# Antibody side chains at the RecR Toprim domain

The target was the Toprim domain of RecR, a recombinational DNA repair protein, from *Pelodictyon phaeoclathratiforme*. Its site was a largely helical surface where leucines and prolines lay among charged side chains. The binder was an antibody Fv.

Target sequence: SVICVVESPVDMLAFEKTGHYKGLYHVLHGVISPLDGIGPDDIKVRELLLRFTMPQSPAVREVVLALNPTIEGETTALYLSKLLKPLGIHVTKIARGIP

Starting design: VH: QVQLVQSGAEVKKPGASVKVSCKAFGYTFTDVIIHWVRQAPGQGLEWVGWIWPKVGSTNYAQKFQGRVTMTRDTSISTAYMELSRLRSDDTAVYYCARESEDLPKGSALVYWGQGTMVTVSS VL: DIQMTQSPSSVSASVGDRVTIACRASQSIIIFLNWYQQRPGKAPQLLIYAANILYSGVPSRFSGSGSGTDFTLTINSLQPEDFATYYCQQGYSLSPTFGGGTKLEIK

The two are predicted to dock like this:
Amino acid sequence: SVICVVESPVDMLAFEKTGHYKGLYHVLHGVISPLDGIGPDDIKVRELLLRFTMPQSPAVREVVLALNPTIEGETTALYLSKLLKPLGIHVTKIARGIP
Amino acid sequence: QVQLVQSGAEVKKPGASVKVSCKAFGYTFTDVIIHWVRQAPGQGLEWVGWIWPKVGSTNYAQKFQGRVTMTRDTSISTAYMELSRLRSDDTAVYYCARESEDLPKGSALVYWGQGTMVTVSS
Amino acid sequence: DIQMTQSPSSVSASVGDRVTIACRASQSIIIFLNWYQQRPGKAPQLLIYAANILYSGVPSRFSGSGSGTDFTLTINSLQPEDFATYYCQQGYSLSPTFGGGTKLEIK
């Protein structure tokens, strides 16, 4: 199965309204921002990683990063890819247009 | 093949600044974060900071905040580290190092420059 | 910042010995711990990433273990070329940090 990672609940709802995705979501509740001093422990990164290590978790082999096309979104996508791929997870990035 | 080539040794007086360059070969310079790591003679490795060349964003170790500036010139695939208000305890070899682009090694520092000796003495 | 404490700071050993080096993180870094070897006058070289995965070309006598906060590098059947300094480094946070190093000396 697949987990779609988004920055906020609003982004999750926008993605759900497309009607084309039937998988699970993970909401980070923020973005990585070195300039603002926001690192992985300030958002829900550990919680995401736990979804792959718990015995009862779904057999998740793919994460789709549906983050906003901003500097912070790209930084967050880069960071998450560096943590997820060593765990054997296939990571796909998709551009999420915000008008 | 991936290679990082650094500028040559520098001798500086206390209070001066030094700018070390790191030219990258063999990969897409903008895709991968470059780190700077220093090592004083006989001492351990100390992380200074990183730059993501794609956007120019940086992150510095707290002890260097306010004295270090990392920049890049993407047209010549070169990263720079400038350290100001030099003190004798800034004497060290300064390395640039690149993260792995190939996952699953993504967080490790796989390719290192040859190092640049910076000596601060009166 | 995540502090990395490495022990021992130095160890004397003979060719053929088994050597174990410890690294402790001040908070959980899951498996995102890397090990480097540095020979005198040279840049560090990656040995192990993700706690226990050997980097390409690294001899099988090297192994890594651990997760969370406690990690170990083991060298089985020490060879002359293994006399060097070893560093651990956490790659979890945005600000990577290194352990203080372990100098492995010939007895």

All structures and outcomes here came from computational prediction, and none was measured in a laboratory. The prefixes H: and L: mark the heavy and light chains, and unprefixed residues belong to the target. Numbering is sequential along each chain. Each variant was compared with its parent, the best design up to that point.

## The light-chain aromatics and the heavy-chain loops

The first variant combined L:Phe32→Glu with L:Tyr92→Thr, and predicted binding was far weaker. In the parent, L:Phe32 of CDR-L1 lay against Leu83, Pro86 and Leu87. L:Tyr92 of CDR-L3 touched Pro40, Arg46 and Leu83, hydrogen-bonded to Asp41, and used its backbone to bond to Tyr79. The variant could not be placed reliably on the target. Lost nonpolar surface and a charge beside the leucines were both plausible causes.

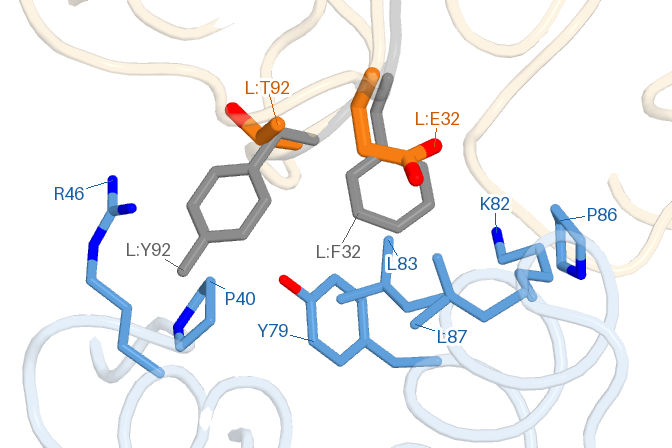
L:Phe32→Glu and L:Tyr92→Thr are overlaid on the parent's pose near Arg46, Leu83 and Leu87, with old side chains gray, new ones orange and target residues blue. Here and below, any dashes link polar atoms that lie close in one sampled model; a bond that most other predictions lack is treated as absent in the text.

H:Ile33→Phe, in CDR-H1, weakened predicted binding. The isoleucine had rested on Leu78, whereas the variant had no dependable pose. Both side chains are hydrophobic, so the larger, rigid ring may simply have fitted poorly.

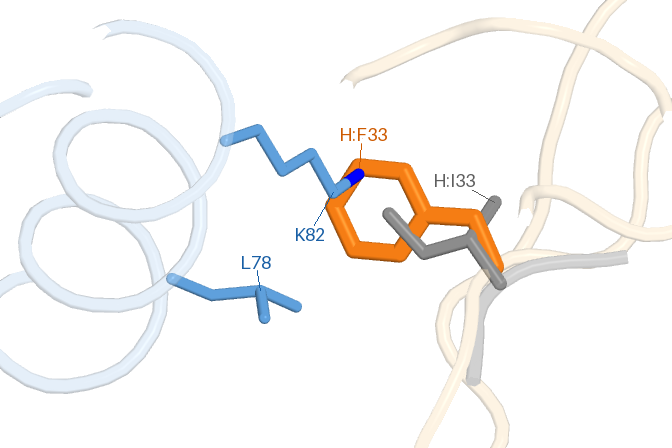
H:Ile33→Phe is shown beside Leu78 and Lys82.

With H:Gly106→Ala and L:Phe32→Asp together, predicted binding was much weaker. The CDR-H3 glycine had only grazed Lys82, while the phenylalanine had covered the patch around Leu83. The new arrangement was uncertain. Aspartate is costly to bury against leucines, but the added methyl group could also have disturbed CDR-H3.

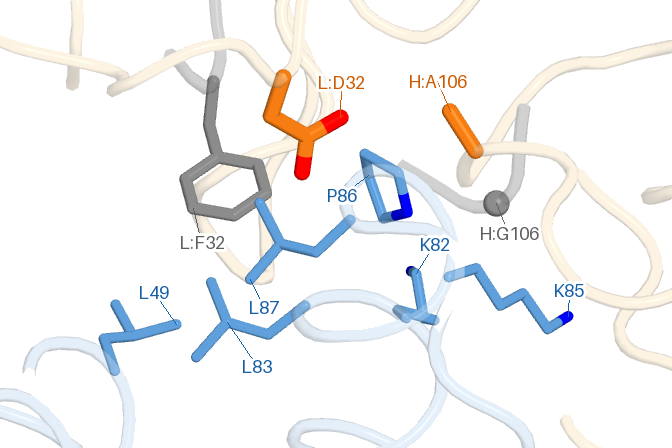
H:Gly106→Ala and L:Phe32→Asp appear with Lys82, Leu83, Pro86 and Leu87.

Pairing L:Phe32→Val with L:Leu94→Val gave far weaker predicted binding. L:Leu94, in CDR-L3, had contacted the target's Ile32 and Tyr79. Both edits kept hydrophobic character while introducing a shorter, β-branched side chain. Reach or loop shape may have suffered, although no trustworthy pose emerged and neither edit could be singled out.

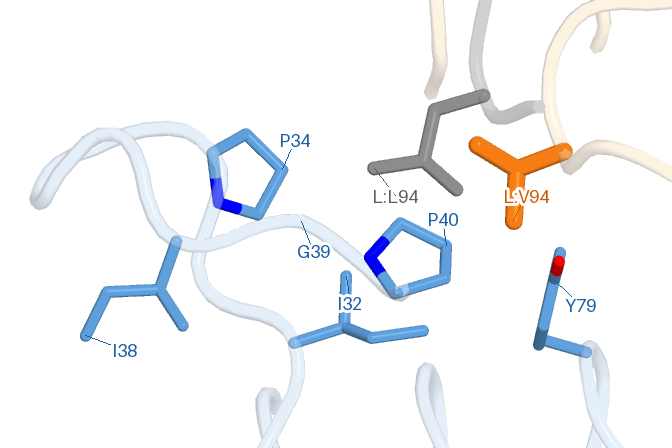
L:Leu94→Val is shown near the target's Ile32, Pro40 and Tyr79.

H:Val55→Tyr, in CDR-H2, made predicted binding stronger. Valine had scarcely reached Ile71, whereas tyrosine lay against both Ile71 and Glu74. The longer side chain probably covered helical surface that valine had left exposed. This variant became the parent.

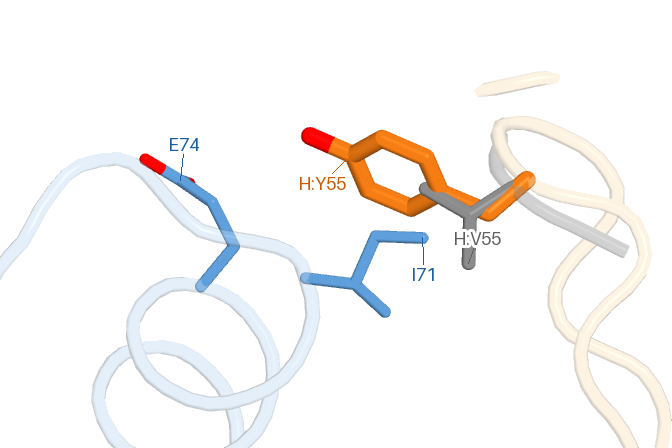
H:Val55→Tyr is shown with Ile71 and Glu74.

## CDR-H3 and the light chain around Lys82 and Leu83

After H:Gly106→Met, predicted binding was far weaker. Glycine had brushed Lys82 and Pro86, and the methionine variant could not be positioned with confidence. A residue with little contact can still matter: glycine may have allowed a close approach, or a backbone conformation unfavorable to residues with side chains.

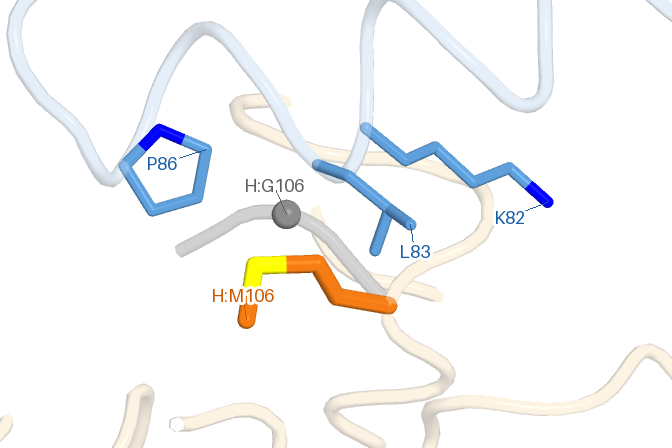
H:Gly106→Met is overlaid on the parent's pose beside Lys82, Leu83 and Pro86.

L:Tyr92→Ser left predicted binding much weaker. Tyrosine had leaned on Arg46 and Leu83, with hydrogen bonds to Asp41 and, through its backbone, Tyr79. No reliable pose remained. Serine offered a hydroxyl without a ring, as threonine had earlier, suggesting that a small polar group could not replace the ring's reach and surface.

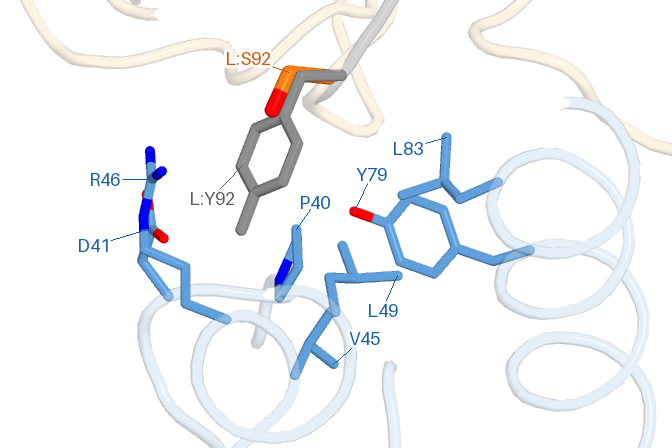
L:Tyr92→Ser is overlaid on the parent's pose near Asp41, Arg46, Tyr79 and Leu83.

The combination of H:Leu103→Pro and L:Phe32→Tyr strengthened predicted binding. In CDR-H3, leucine had touched Lys85, while proline made no consistent contact. The light-chain ring exchanged Leu87 for Leu49, stayed against Leu83 and gained a hydrogen bond to that residue's backbone. Elsewhere, H:Pro104 met Lys82, H:Gly106 formed a backbone-to-backbone hydrogen bond with Lys82, and L:Tyr92 settled against Asp41. The new hydroxyl, a reshaped CDR-H3 or both could have been responsible. Both edits were carried forward.

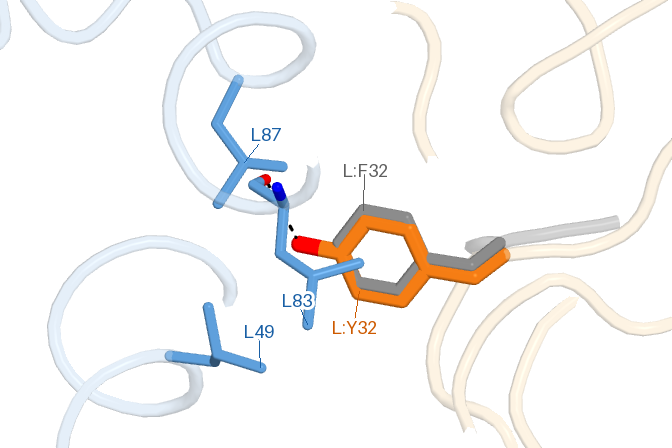
L:Phe32→Tyr is shown among Leu49, Leu83 and Leu87.

Next came H:Pro103→Leu with H:Pro104→Ser, and predicted binding grew stronger. The restored leucine now lay on Leu78 and Lys82. Serine kept the Lys85 contact of H:Pro104 but lost its contact with Lys82. L:Tyr32 gained Pro86, while the H:Gly106 hydrogen bond disappeared, as did the packing of L:Tyr92 against Asp41 and L:Leu94 against Gly39. Removing adjacent prolines may have freed the loop to lay leucine on the helix. This variant became the parent.

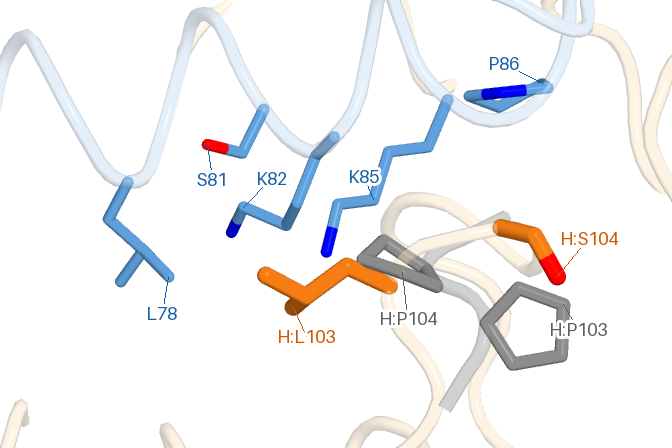
H:Pro103→Leu and H:Pro104→Ser appear alongside Leu78, Lys82 and Lys85.

H:Leu103→Val with L:Ile30→Phe left predicted binding about the same. Valine retained Leu78 and Lys82 and added Ser81 and Lys85. In CDR-L1, phenylalanine extended the isoleucine's Leu49 contact to Arg46 and Leu50. L:Tyr92 also reached Val45 and Leu49, while L:Tyr32 lost Pro86. The contacts did not explain why broader coverage brought no gain, and the parent was kept.

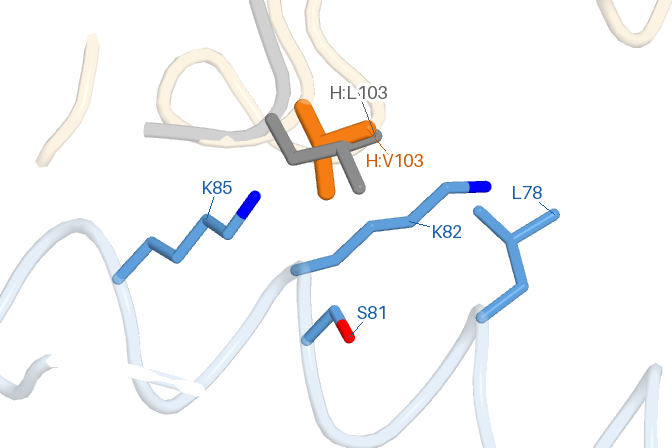
H:Leu103→Val is shown with Leu78, Ser81, Lys82 and Lys85.

The CDR-H3 edit H:Glu99→Arg made predicted binding far weaker. Glutamate had formed a salt bridge with Lys82, and the variant had no well-defined placement. Reversing the charge probably replaced attraction with repulsion, and arginine's bulk may have added to the cost.

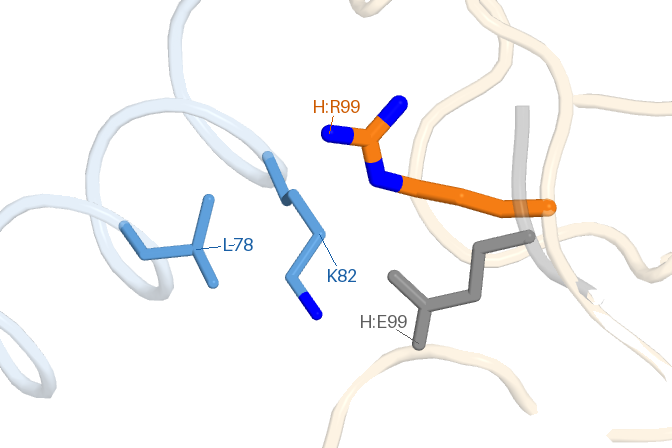
H:Glu99→Arg is overlaid on the parent's pose near Leu78 and Lys82.

With L:Tyr32→Pro, predicted binding was essentially unchanged. Proline still touched Leu83 but lacked tyrosine's hydrogen bond and Pro86 contact. In CDR-L3, L:Tyr92 traded Leu83 for Asp41, and L:Leu94 traded Tyr79 for Gly39. Tyrosine was retained, but neither its ring nor its hydroxyl appeared essential in this parent. The earlier glutamate, aspartate and valine variants each carried a second edit, so they had not established a need for a ring.

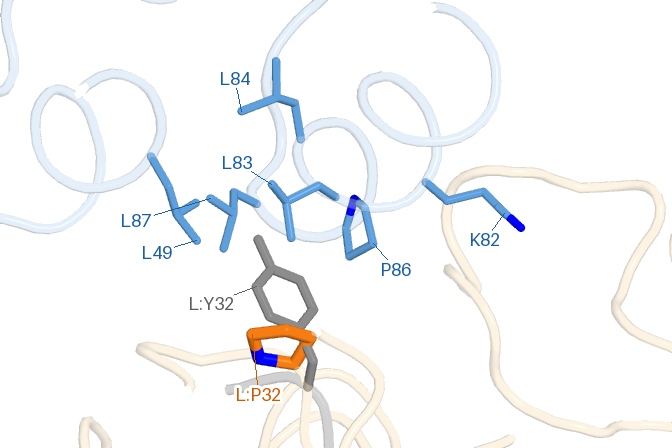
L:Tyr32→Pro is shown near Leu49, Leu83 and Pro86.

H:Leu103→Gln made little difference to predicted binding and was not carried forward. Glutamine gave up Leu78, kept Lys82, and both touched and hydrogen-bonded to Lys85. A polar interaction may have offset the lost hydrophobic one on this mixed surface.

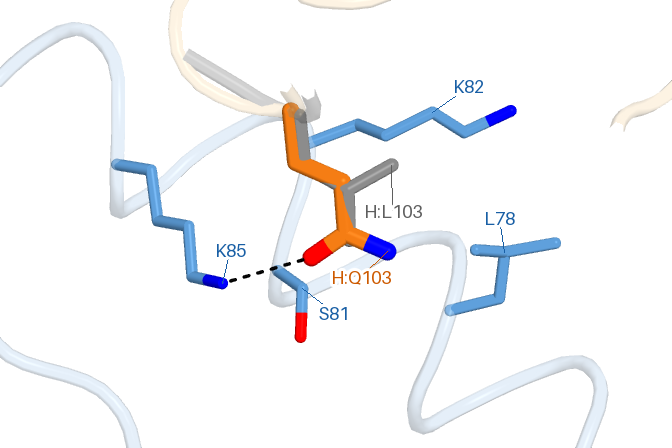
H:Leu103→Gln appears beside Leu78, Lys82 and Lys85.

## The surfaces around Arg46 and Glu74

When L:Ile53→Asn accompanied L:Tyr92→Phe, predicted binding held roughly level. Neither side chain at the CDR-L2 position made lasting contact with the target. L:Phe92 preserved tyrosine's contacts with Pro40, Arg46 and Leu83, kept the backbone hydrogen bond to Tyr79, and added Val45. Set beside the serine variant, this suggested that the ring mattered more than the hydroxyl. The parent remained in place.

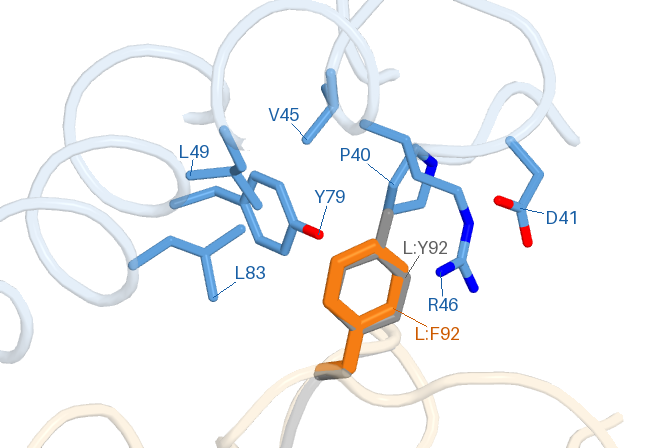
L:Tyr92→Phe is shown among Pro40, Val45, Arg46, Tyr79 and Leu83.

H:Tyr55→Arg together with L:Ile30→Phe gave predicted binding similar to the parent's. Arginine stayed against Ile71 and replaced packing against Glu74 with a salt bridge. L:Phe30 again spread from Leu49 to Arg46 and Leu50, and L:Tyr92 gained Val45 and Leu49. Arginine's long side chain may have supplied the same reach as tyrosine, although opposing effects of the two edits could not be excluded. Neither was adopted.

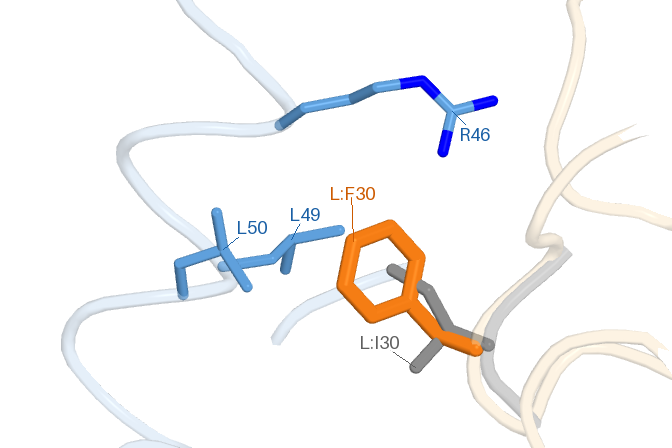
L:Ile30→Phe is shown with Arg46, Leu49 and Leu50.

## The interface as a whole

The best design differed from the start by H:Val55→Tyr, H:Pro104→Ser and L:Phe32→Tyr, and its predicted binding was far stronger, with a confidently modelled interface.

Final design: VH: QVQLVQSGAEVKKPGASVKVSCKAFGYTFTDVIIHWVRQAPGQGLEWVGWIWPKYGSTNYAQKFQGRVTMTRDTSISTAYMELSRLRSDDTAVYYCARESEDLSKGSALVYWGQGTMVTVSS VL: DIQMTQSPSSVSASVGDRVTIACRASQSIIIYLNWYQQRPGKAPQLLIYAANILYSGVPSRFSGSGSGTDFTLTINSLQPEDFATYYCQQGYSLSPTFGGGTKLEIK

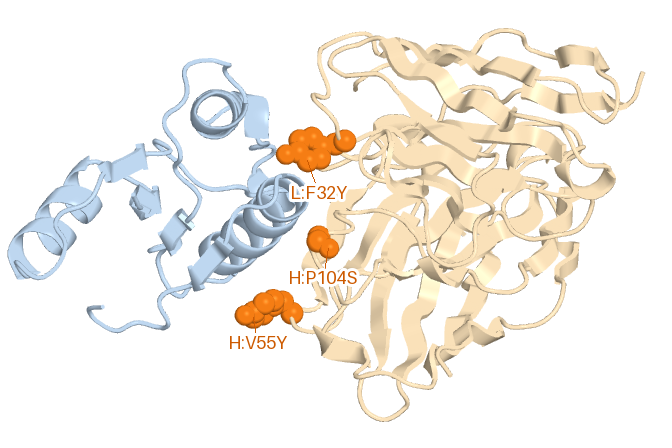
The final complex shows the target in pale blue, the binder in pale orange and the side chains that differ from the start as orange spheres.

The predictions favored an acidic H:Glu99 opposite Lys82, glycine at H:106, and an aromatic ring at L:92 against Pro40, Arg46 and Leu83. At H:55 they favored a side chain long enough to reach Ile71 and Glu74. H:Trp50 on Pro34 and H:Trp52 on Glu74, Thr75 and Leu78 supplied further packing but were never varied.

L:32 accepted tyrosine or proline against Leu83, and H:103 accepted leucine or glutamine. Support for H:Ser104, and tolerance of H:Val103 and L:Phe30, came only from paired edits.

The predictions argued against arginine at H:99, methionine at H:106, a small polar residue at L:92 and phenylalanine in place of H:Ile33. Acidic residues at L:32, and valines at both L:32 and L:94, were also disfavored, though their individual effects were not isolated.